A lone tryptophan sits in a loop beside a largely hydrophobic helix at this site on a Staphylococcus SAP domain-containing protein, the target of a 67-residue minibinder. The structures and binding outcomes here are all predictions, with no affinity measurements behind them.

Target sequence: MNLNTDDLITLHTNINRQVGKEIFPSGLRAYGEKSILKSIQKLIEDDKLVIKKDVENSLNYFTVSQLRELLKNNNLPISGTKPKLIQRVKENFGSIQNIELPSYYDATDEGIFLIRDTKYLMHFITSWDHISYKQAFYIAEHYIDNTCEDKILAIYDYKLSKKDNNNDLMAIYRALWVLLQS

Starting binder: MELEFLLRVETDDFVLRLFRDPEGNYYAEVTYFSDPLLRPLFGEVPAEPAQELLAKYGRGEYRVRRR

Computed backbone of the complex, before any changes:
């Protein structure tokens, strides 16, 4: 399946996130709930993302108040920190009635590789956005080896190798990136 | 414009100096040693990366090993 840059950003921002609480970075572009859900569906169909529901992880998506209510309704102690409350629910899961576990998004093995290979995009959607994230994607796909370990640096080097006018600020940003990653 | 010097970091490839103006904006000066004219490049940089760099090193002058 052909995933675009907005699908890839959606992947990065929604892994380990509760179903129903999907997000896209505000201020980056107009990308409403229907577009976000369409991207998520594409990621699921392309085997990058999967919906899970299980005792081990789903309890993390409850608030402290929800965990205490669940325990109280089953005549269990409500004292302790959130990790302690979660552990208590886990230990008593077989006797707790009417529990509806939250669903969450998890990355498949293919999703994990894709997240690693495209994490450079997240650099260019922040305060480092002198190169647009769409341009960064184009450069990475056409001119940078897939095995490159520092695609952010390679994108800067590609841009600086072009005979475009006034790349001074780009060269400053490159130096700043080098110092921050070392 | 009045600039307060904050940090100088030299690598094998370049030297970067970080500054701040009275309004809290950050600026960097970078000289790449590969430039035969050693022309200093100067420009405003985003506050968040600049503050991260300042937190990493602290105010002062540093020389870092190859990388």
């Amino acid at each position: 399946m052909n995933l675009n840059t907005d699908d890839l950003i959606t992947l990065h921002t929604n892994i380990n996130r509760q179903v129903g609480k999907e997000i896209f970075p505000s201020g980056l572009r107009a990308y409403g709930e229907k577009s976000i859900l369409k991207s998520i569906q594409k990621l699921i169909e392309d085997d990058k993302l999967v919906i899970k529901k299980d005792v081990e992880n789903s309890l993390n998506y409850f608030t402290v108040s929800q965990l205490r209510e669940l325990l109280k309704n089953n005549n269990l102690p409500i004292s302790g920190t959130k990790p302690k409350l979660i552990q208590r629910v886990k230990e008593n899961f077989g006797s707790i009635q009417n529990i509806e576990l939250p669903s969450y998004y998890d990355a498949t093995d293919e999703g994990i590789f894709l997240i690693r290979d495209t994490k450079y995009l997240m650099h260019f959607i922040t305060s480092w956005d002198h190169i647009s994230y769409k341009q960064a994607f184009y450069i990475a796909e056409h001119y940078i080896d897939n095995t490159c370990e520092d695609k952010i640096l390679a994108i800067y080097d590609y841009k600086l190798s072009k005979k475009d006018n006034n790349n001074d600020l780009m060269a400053i940003y490159r130096a700043l990136w080098v110092l921050l990653q070392s | 414009m009045e600039l307060e010097f904050l940090l100088r970091v030299e690598t094998d490839d370049f030297v970067l100096r970080l500054f701040r103006d009275p309004e809290g904006n950050y600026y960097a000066e970078v000289t790449y040693f590969s430039d035969p004219l050693l022309r200093p490049l100067f420009g405003e940089v985003p506050a968040e990366p600049a503050q991260e760099l300042l937190a990493k090193y602290g105010r002062g002058e540093y020389r870092v090993r190859r990388r």

Residues numbered up to 67 are the binder's, and those above 100 are the target's. The binder's sheet covers Ile172, Ala175 and Leu179, while its helix meets Trp128, Leu176 and Leu180. Each mutant is made from and compared with the best design so far, called the reference.

The first mutant has leucine in place of Pro46, glutamine in place of Glu48 and tryptophan in place of Lys56. Predicted affinity is far lower. In the reference, Pro46 rests on target Ser127 and Tyr173, Lys56 hydrogen-bonds to backbone at the end of the target helix, and Glu48 makes no stable contact. The mutant cannot be placed reliably, so the cause stays open.

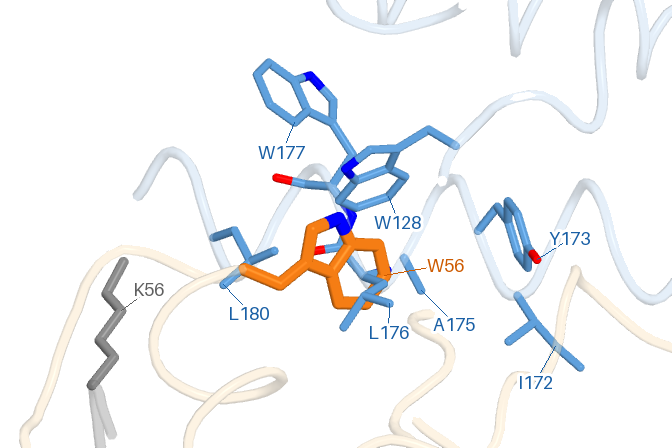
Tryptophan (orange) in place of Lys56 (gray), overlaid on the reference pose, with target residues including Leu176 and Leu180 in blue. In every panel, a dashed line is a polar contact in that particular model; the description keeps to bonds found in a majority of the models.

Alanine in place of Tyr32 and asparagine in place of Pro49 leave predicted binding about unchanged. Tyr32's hydrogen bonds to the backbone of target Ala171 and Ala175 disappear, as does Pro49's packing against Trp128 and Leu176. A new bond from binder Tyr57 to the Leu179 backbone may compensate.

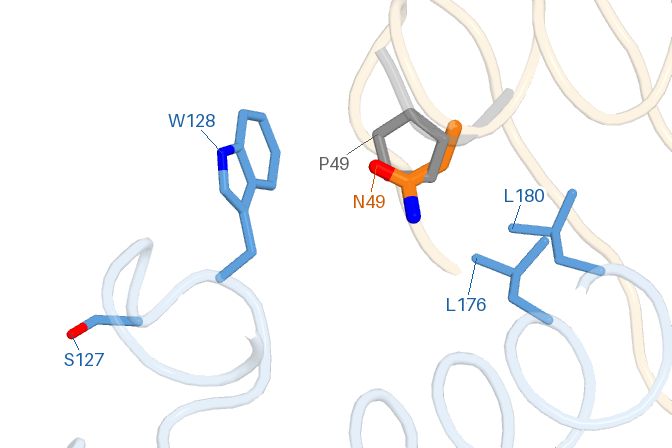
Asparagine in place of Pro49, with target Trp128, Leu176 and Leu180.

With tyrosine in place of Phe14 and asparagine in place of Tyr32, predicted affinity holds level. Position 32 disengages, while Tyr14, on the neighboring strand, keeps a ring against target Ala175 and Leu179 and bonds to the Ala175 backbone. Tyr32 looks replaceable.

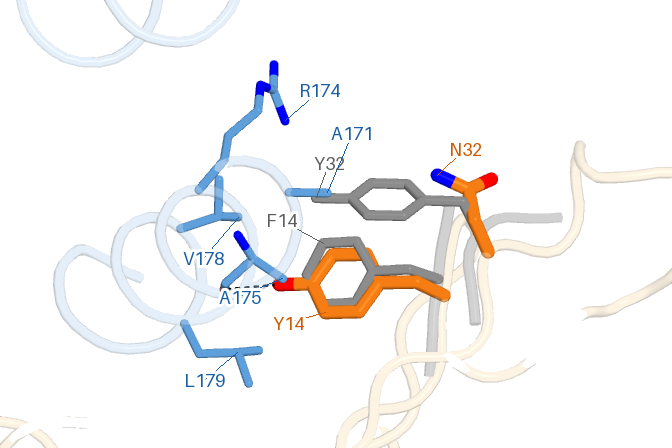
Tyrosine in place of Phe14 and asparagine in place of Tyr32, with target Ala171, Ala175 and Leu179.

Glutamine in place of Leu53, valine in place of Lys56 and serine in place of Arg67 are predicted to diminish binding sharply. Leu53 normally reaches from the binder helix into target Leu176, Leu179 and Leu180. A polar amide probably suits that greasy cluster poorly, though there is no dependable pose and the other substitutions may contribute.

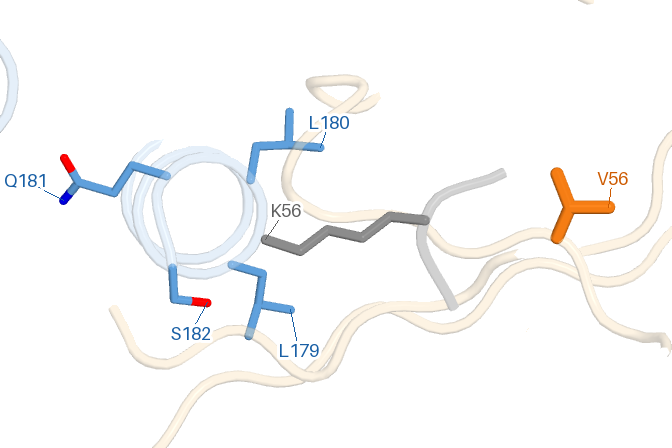
Valine in place of Lys56, overlaid on the reference pose, with target Leu179 through Ser182.

A mutant with phenylalanine in place of Val30 and threonine in place of Val45 is predicted to bind much worse. Val30 lies against target Ile172 and Ala175, and the loop residue Val45 against Tyr173 and Leu176. Crowding at one and polarity at the other are plausible causes, but no trustworthy complex emerges to check.

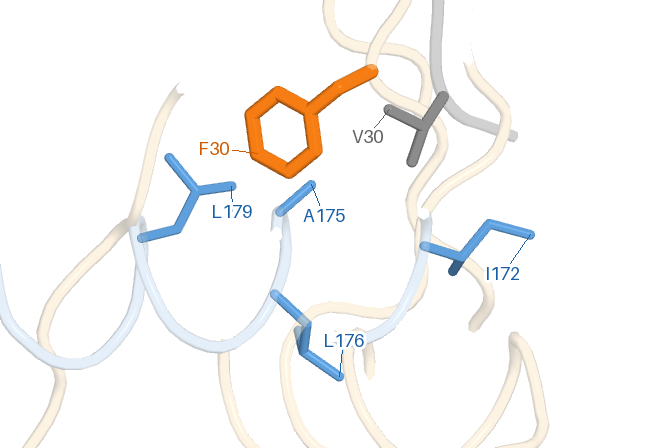
Phenylalanine in place of Val30, overlaid on the reference pose, with target Ile172 and Ala175.

Tyrosine in place of Val30 with leucine in place of Arg39 lowers predicted affinity. Leucine cannot keep the salt bridge to target Asp168. Tyr30 reaches Ala171, but binder Tyr32 loses that residue and Leu16 loses Ala175, suggesting that the larger ring displaces its neighbors.

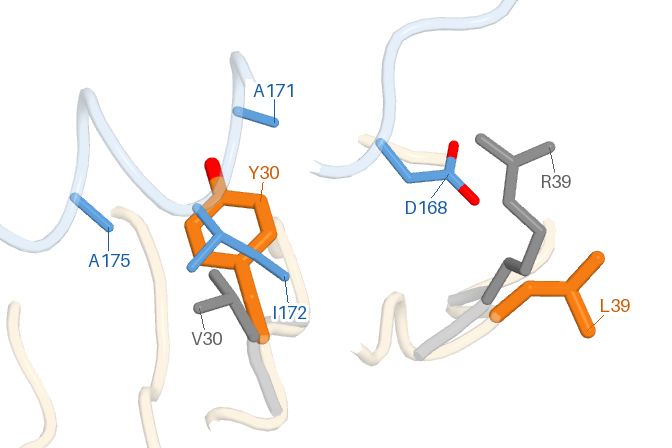
Tyrosine in place of Val30 and leucine in place of Arg39, with target Asp168, Ala171 and Ile172.

Next come leucine in place of Val9, serine in place of Ala28, tyrosine in place of Pro46 and leucine in place of Tyr57. Predicted binding is far worse. Val9 and Pro46 sit against target Leu179 and Tyr173 respectively, so extra bulk may disturb their fit, whereas the other two only graze the target. Without a reliable pose, that is conjecture.

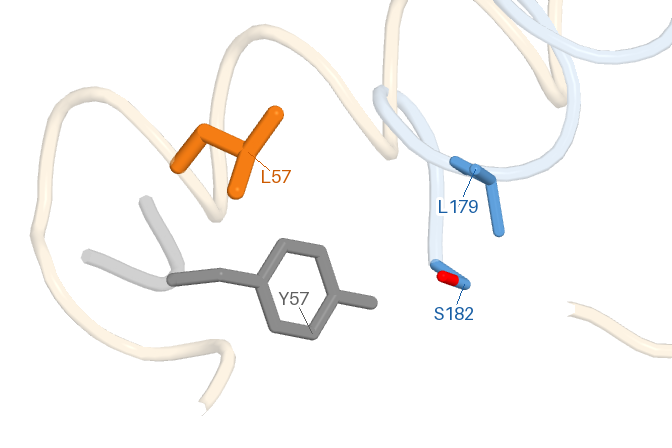
Leucine in place of Tyr57, overlaid on the reference pose, with target Leu179 and Ser182.

Alanine in place of Leu41 and glutamine in place of Glu52 are predicted to boost binding, and this mutant becomes the reference. Ala41, on the fourth strand, keeps target Asp168 but gives up Ile172, while Gln52 still leans on Leu180 and binder Tyr32 gains Arg174. The contacts do not clearly explain the gain, although removing a charge beside a leucine could help.

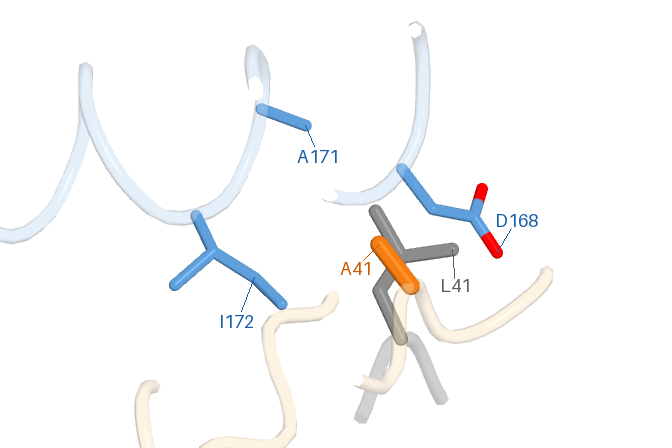
Alanine in place of Leu41, with target Asp168, Ala171 and Ile172.

With alanine in place of Gly43, proline in place of Glu44 and leucine in place of Pro49, predicted affinity is higher, and all three carry forward. Ala43 meets target Leu169, Pro44 only brushes it, and Leu49 lies against Trp128. Nearby, binder Ala28 and Ala41 engage Ile172, and the Phe42 backbone hydrogen-bonds to Asp168. A stiffer fourth strand may be seating more closely.

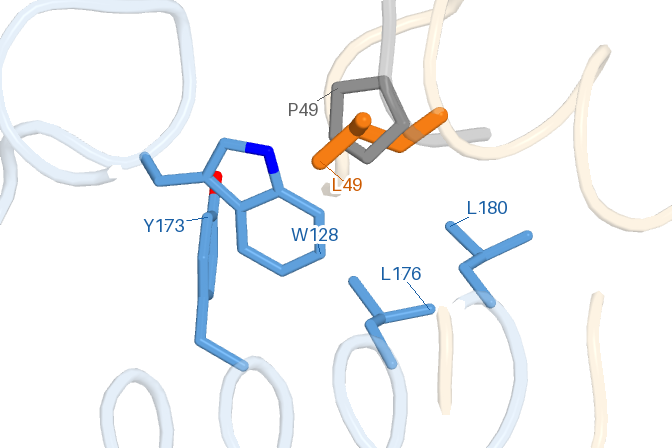
Leucine in place of Pro49, with target Trp128, Tyr173 and Leu176.

Arginine in place of Phe14, asparagine in place of Glu48 and methionine in place of Gln52 give much lower predicted affinity. The ring covering target Ala175, Val178 and Leu179 becomes a positive charge near Arg174, a likely source of repulsion. Glu48's hydrogen bond to Ser127, present in this reference, also goes, while Met52 retains Leu180.

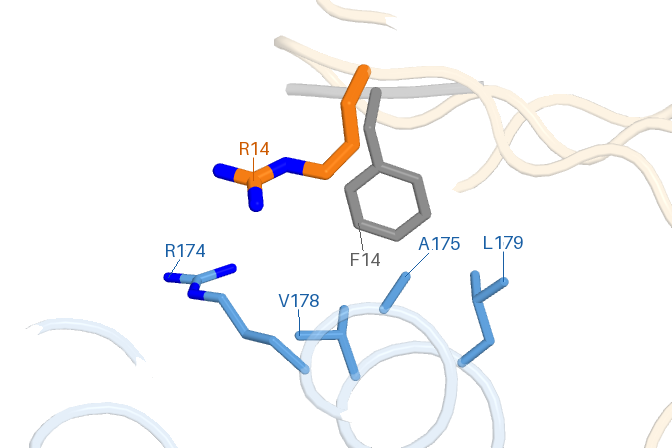
Arginine in place of Phe14, with target Arg174, Val178 and Leu179.

The mutant carrying threonine in place of Phe14, alanine in place of Val45 and glycine in place of Leu53 is predicted to bind far worse. All three side chains shrink and lose most or all of their hold on the target helix. Binder Lys56 gains backbone hydrogen bonds, but these apparently cannot replace the buried hydrophobic surface.

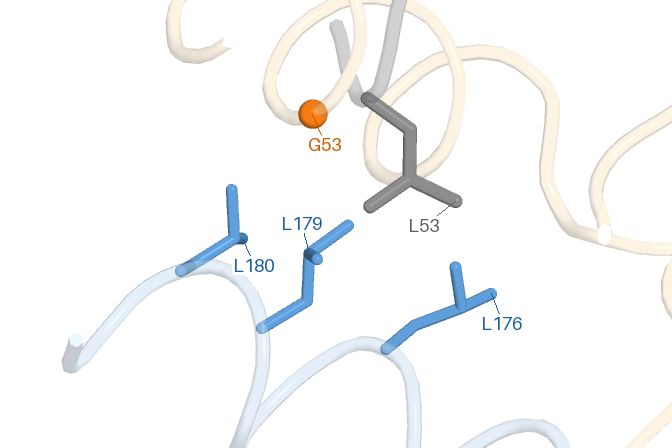
Glycine in place of Leu53, with target Leu176, Leu179 and Leu180.

Tryptophan in place of Phe14, isoleucine in place of Tyr32, lysine in place of Leu38 and arginine in place of Ala55 are predicted to boost binding, giving a new reference. Trp14 spreads a larger ring over target Ala175, Val178 and Leu179, while the other three make little or no contact. Binder Pro46 and Glu48 now meet Trp128, and Arg39 regains its salt bridge to Asp168. The tryptophan is a tempting explanation, but no mutant isolates it.

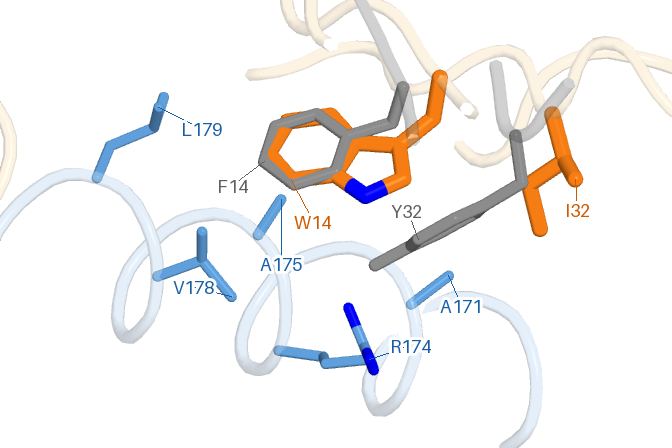
Tryptophan in place of Phe14 and isoleucine in place of Tyr32, with target Ala175, Val178 and Leu179.

Take tyrosine in place of Trp14, lysine in place of Ala41, leucine in place of Gln52 and methionine in place of Lys56, and predicted affinity falls steeply. The contacts offer little explanation. Tyr14 covers the same patch, Lys41 adds a salt bridge to target Asp168, and Leu52 and Met56 both touch Leu180. The visible losses are hydrogen bonds from binder Lys56 to Leu179 and from Arg67 to Arg174.

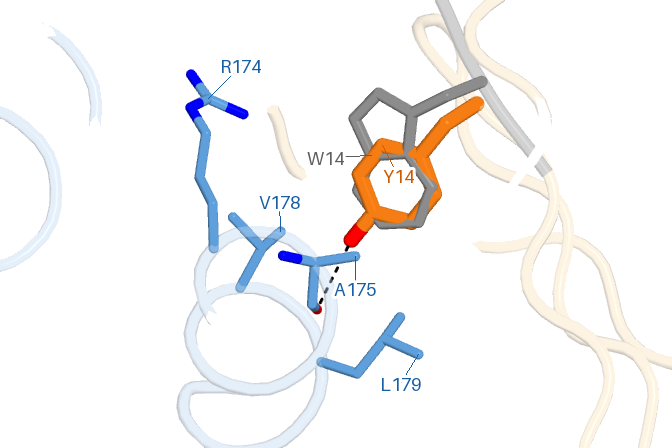
Tyrosine in place of Trp14, with target Arg174, Ala175 and Leu179.

Lysine in place of Arg39, glycine in place of Ala41 and methionine in place of Arg67 are predicted to diminish binding. Lys39 keeps the charge but misses target Asp168, and the bond from position 67 to Arg174 vanishes. Gly41 hardly reaches Asp168 or Ile172, which suggests that alanine's methyl group is useful.

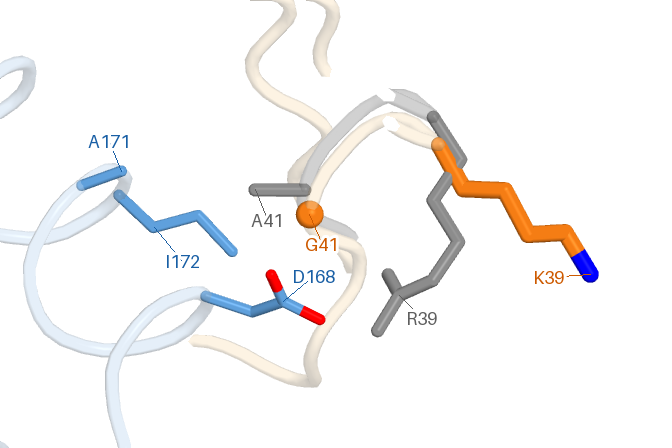
Glycine in place of Ala41 and lysine in place of Arg39, with target Asp168 and Ile172.

With glutamine in place of Arg39, tyrosine in place of Phe42 and phenylalanine in place of Tyr57, the design is predicted to bind about equally well. The salt bridge to target Asp168 is lost, Tyr42 stays peripheral, and Phe57 settles against Leu179. Either the bridge matters little or the new packing offsets it.

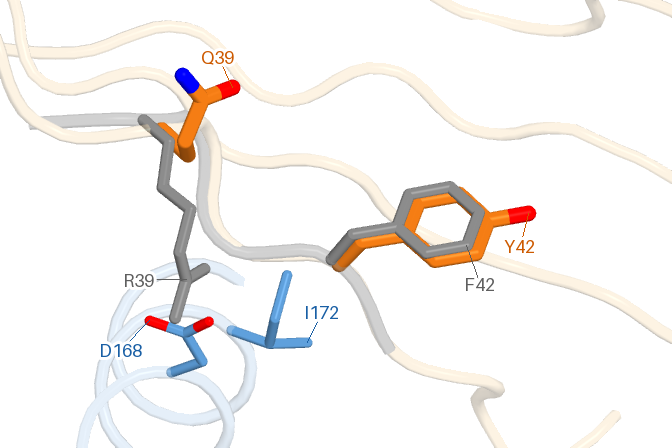
Tyrosine in place of Phe42 and glutamine in place of Arg39, with target Asp168 and Ile172.

Alanine in place of Leu16 plus tryptophan in place of Gln52 makes predicted binding much worse. Leu16, on the second strand, normally contacts target Leu176 and Leu179, and Gln52 contacts Leu180. Alanine could leave a cavity and tryptophan could crowd the edge, but the modelled pose is too uncertain to tell.

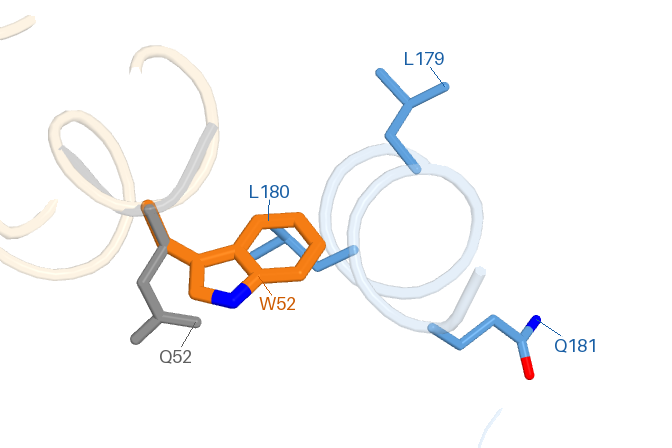
Tryptophan in place of Gln52, overlaid on the reference pose, with target Leu179, Leu180 and Gln181.

Isoleucine in place of Val9 and leucine in place of Lys56 make no appreciable difference to predicted affinity, so the reference stands. Ile9 keeps target Leu179, while Leu56 forfeits the hydrogen bond to its backbone. Losing that bond is therefore unlikely to explain, by itself, the earlier drops involving Lys56.

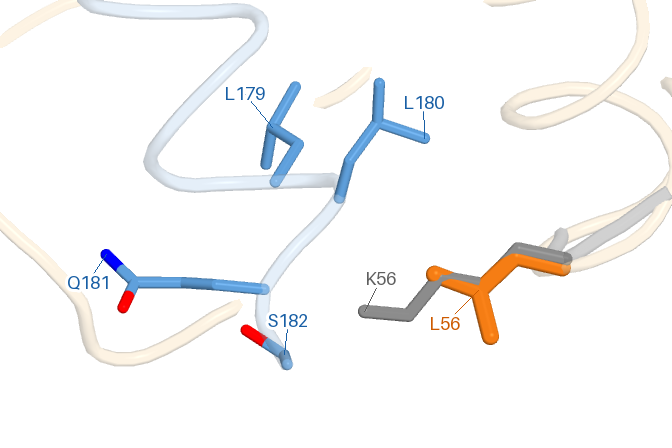
Leucine in place of Lys56, with target Leu179 through Ser182.

The best design overall carries Trp14, Ile32, Lys38, Ala41, Ala43, Pro44, Leu49, Gln52 and Arg55. Its interface is modelled with confidence, and it is predicted to bind far better than the start.

Final binder: MELEFLLRVETDDWVLRLFRDPEGNYYAEVTIFSDPLKRPAFAPVPAELAQQLLRKYGRGEYRVRRR

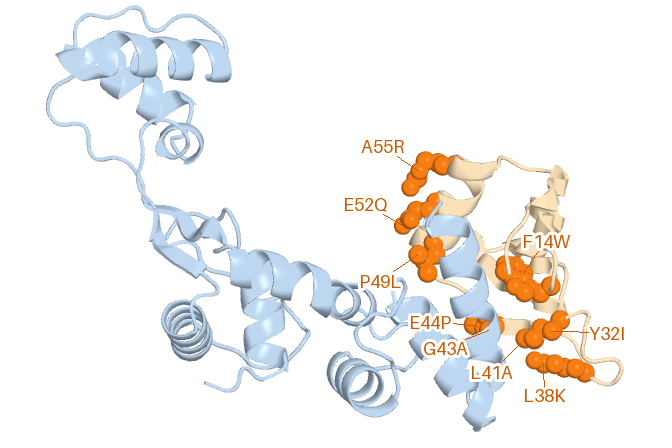
The final complex, with the target pale blue, the binder pale orange and side chains that differ from the start as orange spheres.

The predictions favor closely fitted hydrophobic cover for the target helix, although every substitution comes in a group and individual preferences are inferred. They point to an aromatic ring at binder position 14 over Ala175, Val178 and Leu179, with Leu16, Val45 and Leu53 against the target's leucines. Facing Ile172, they favor compact side chains such as Val30 and Ala41. Pro46 and Leu49 suit Trp128, and neutral Gln52 suits Leu180. The polar contacts of Tyr32, Arg39 and Lys56 appear more negotiable. The choices to avoid are positive charge at 14 near target Arg174, aromatic bulk at 30, glycine or lysine at 41, and smaller or polar replacements at 16, 45 and 53.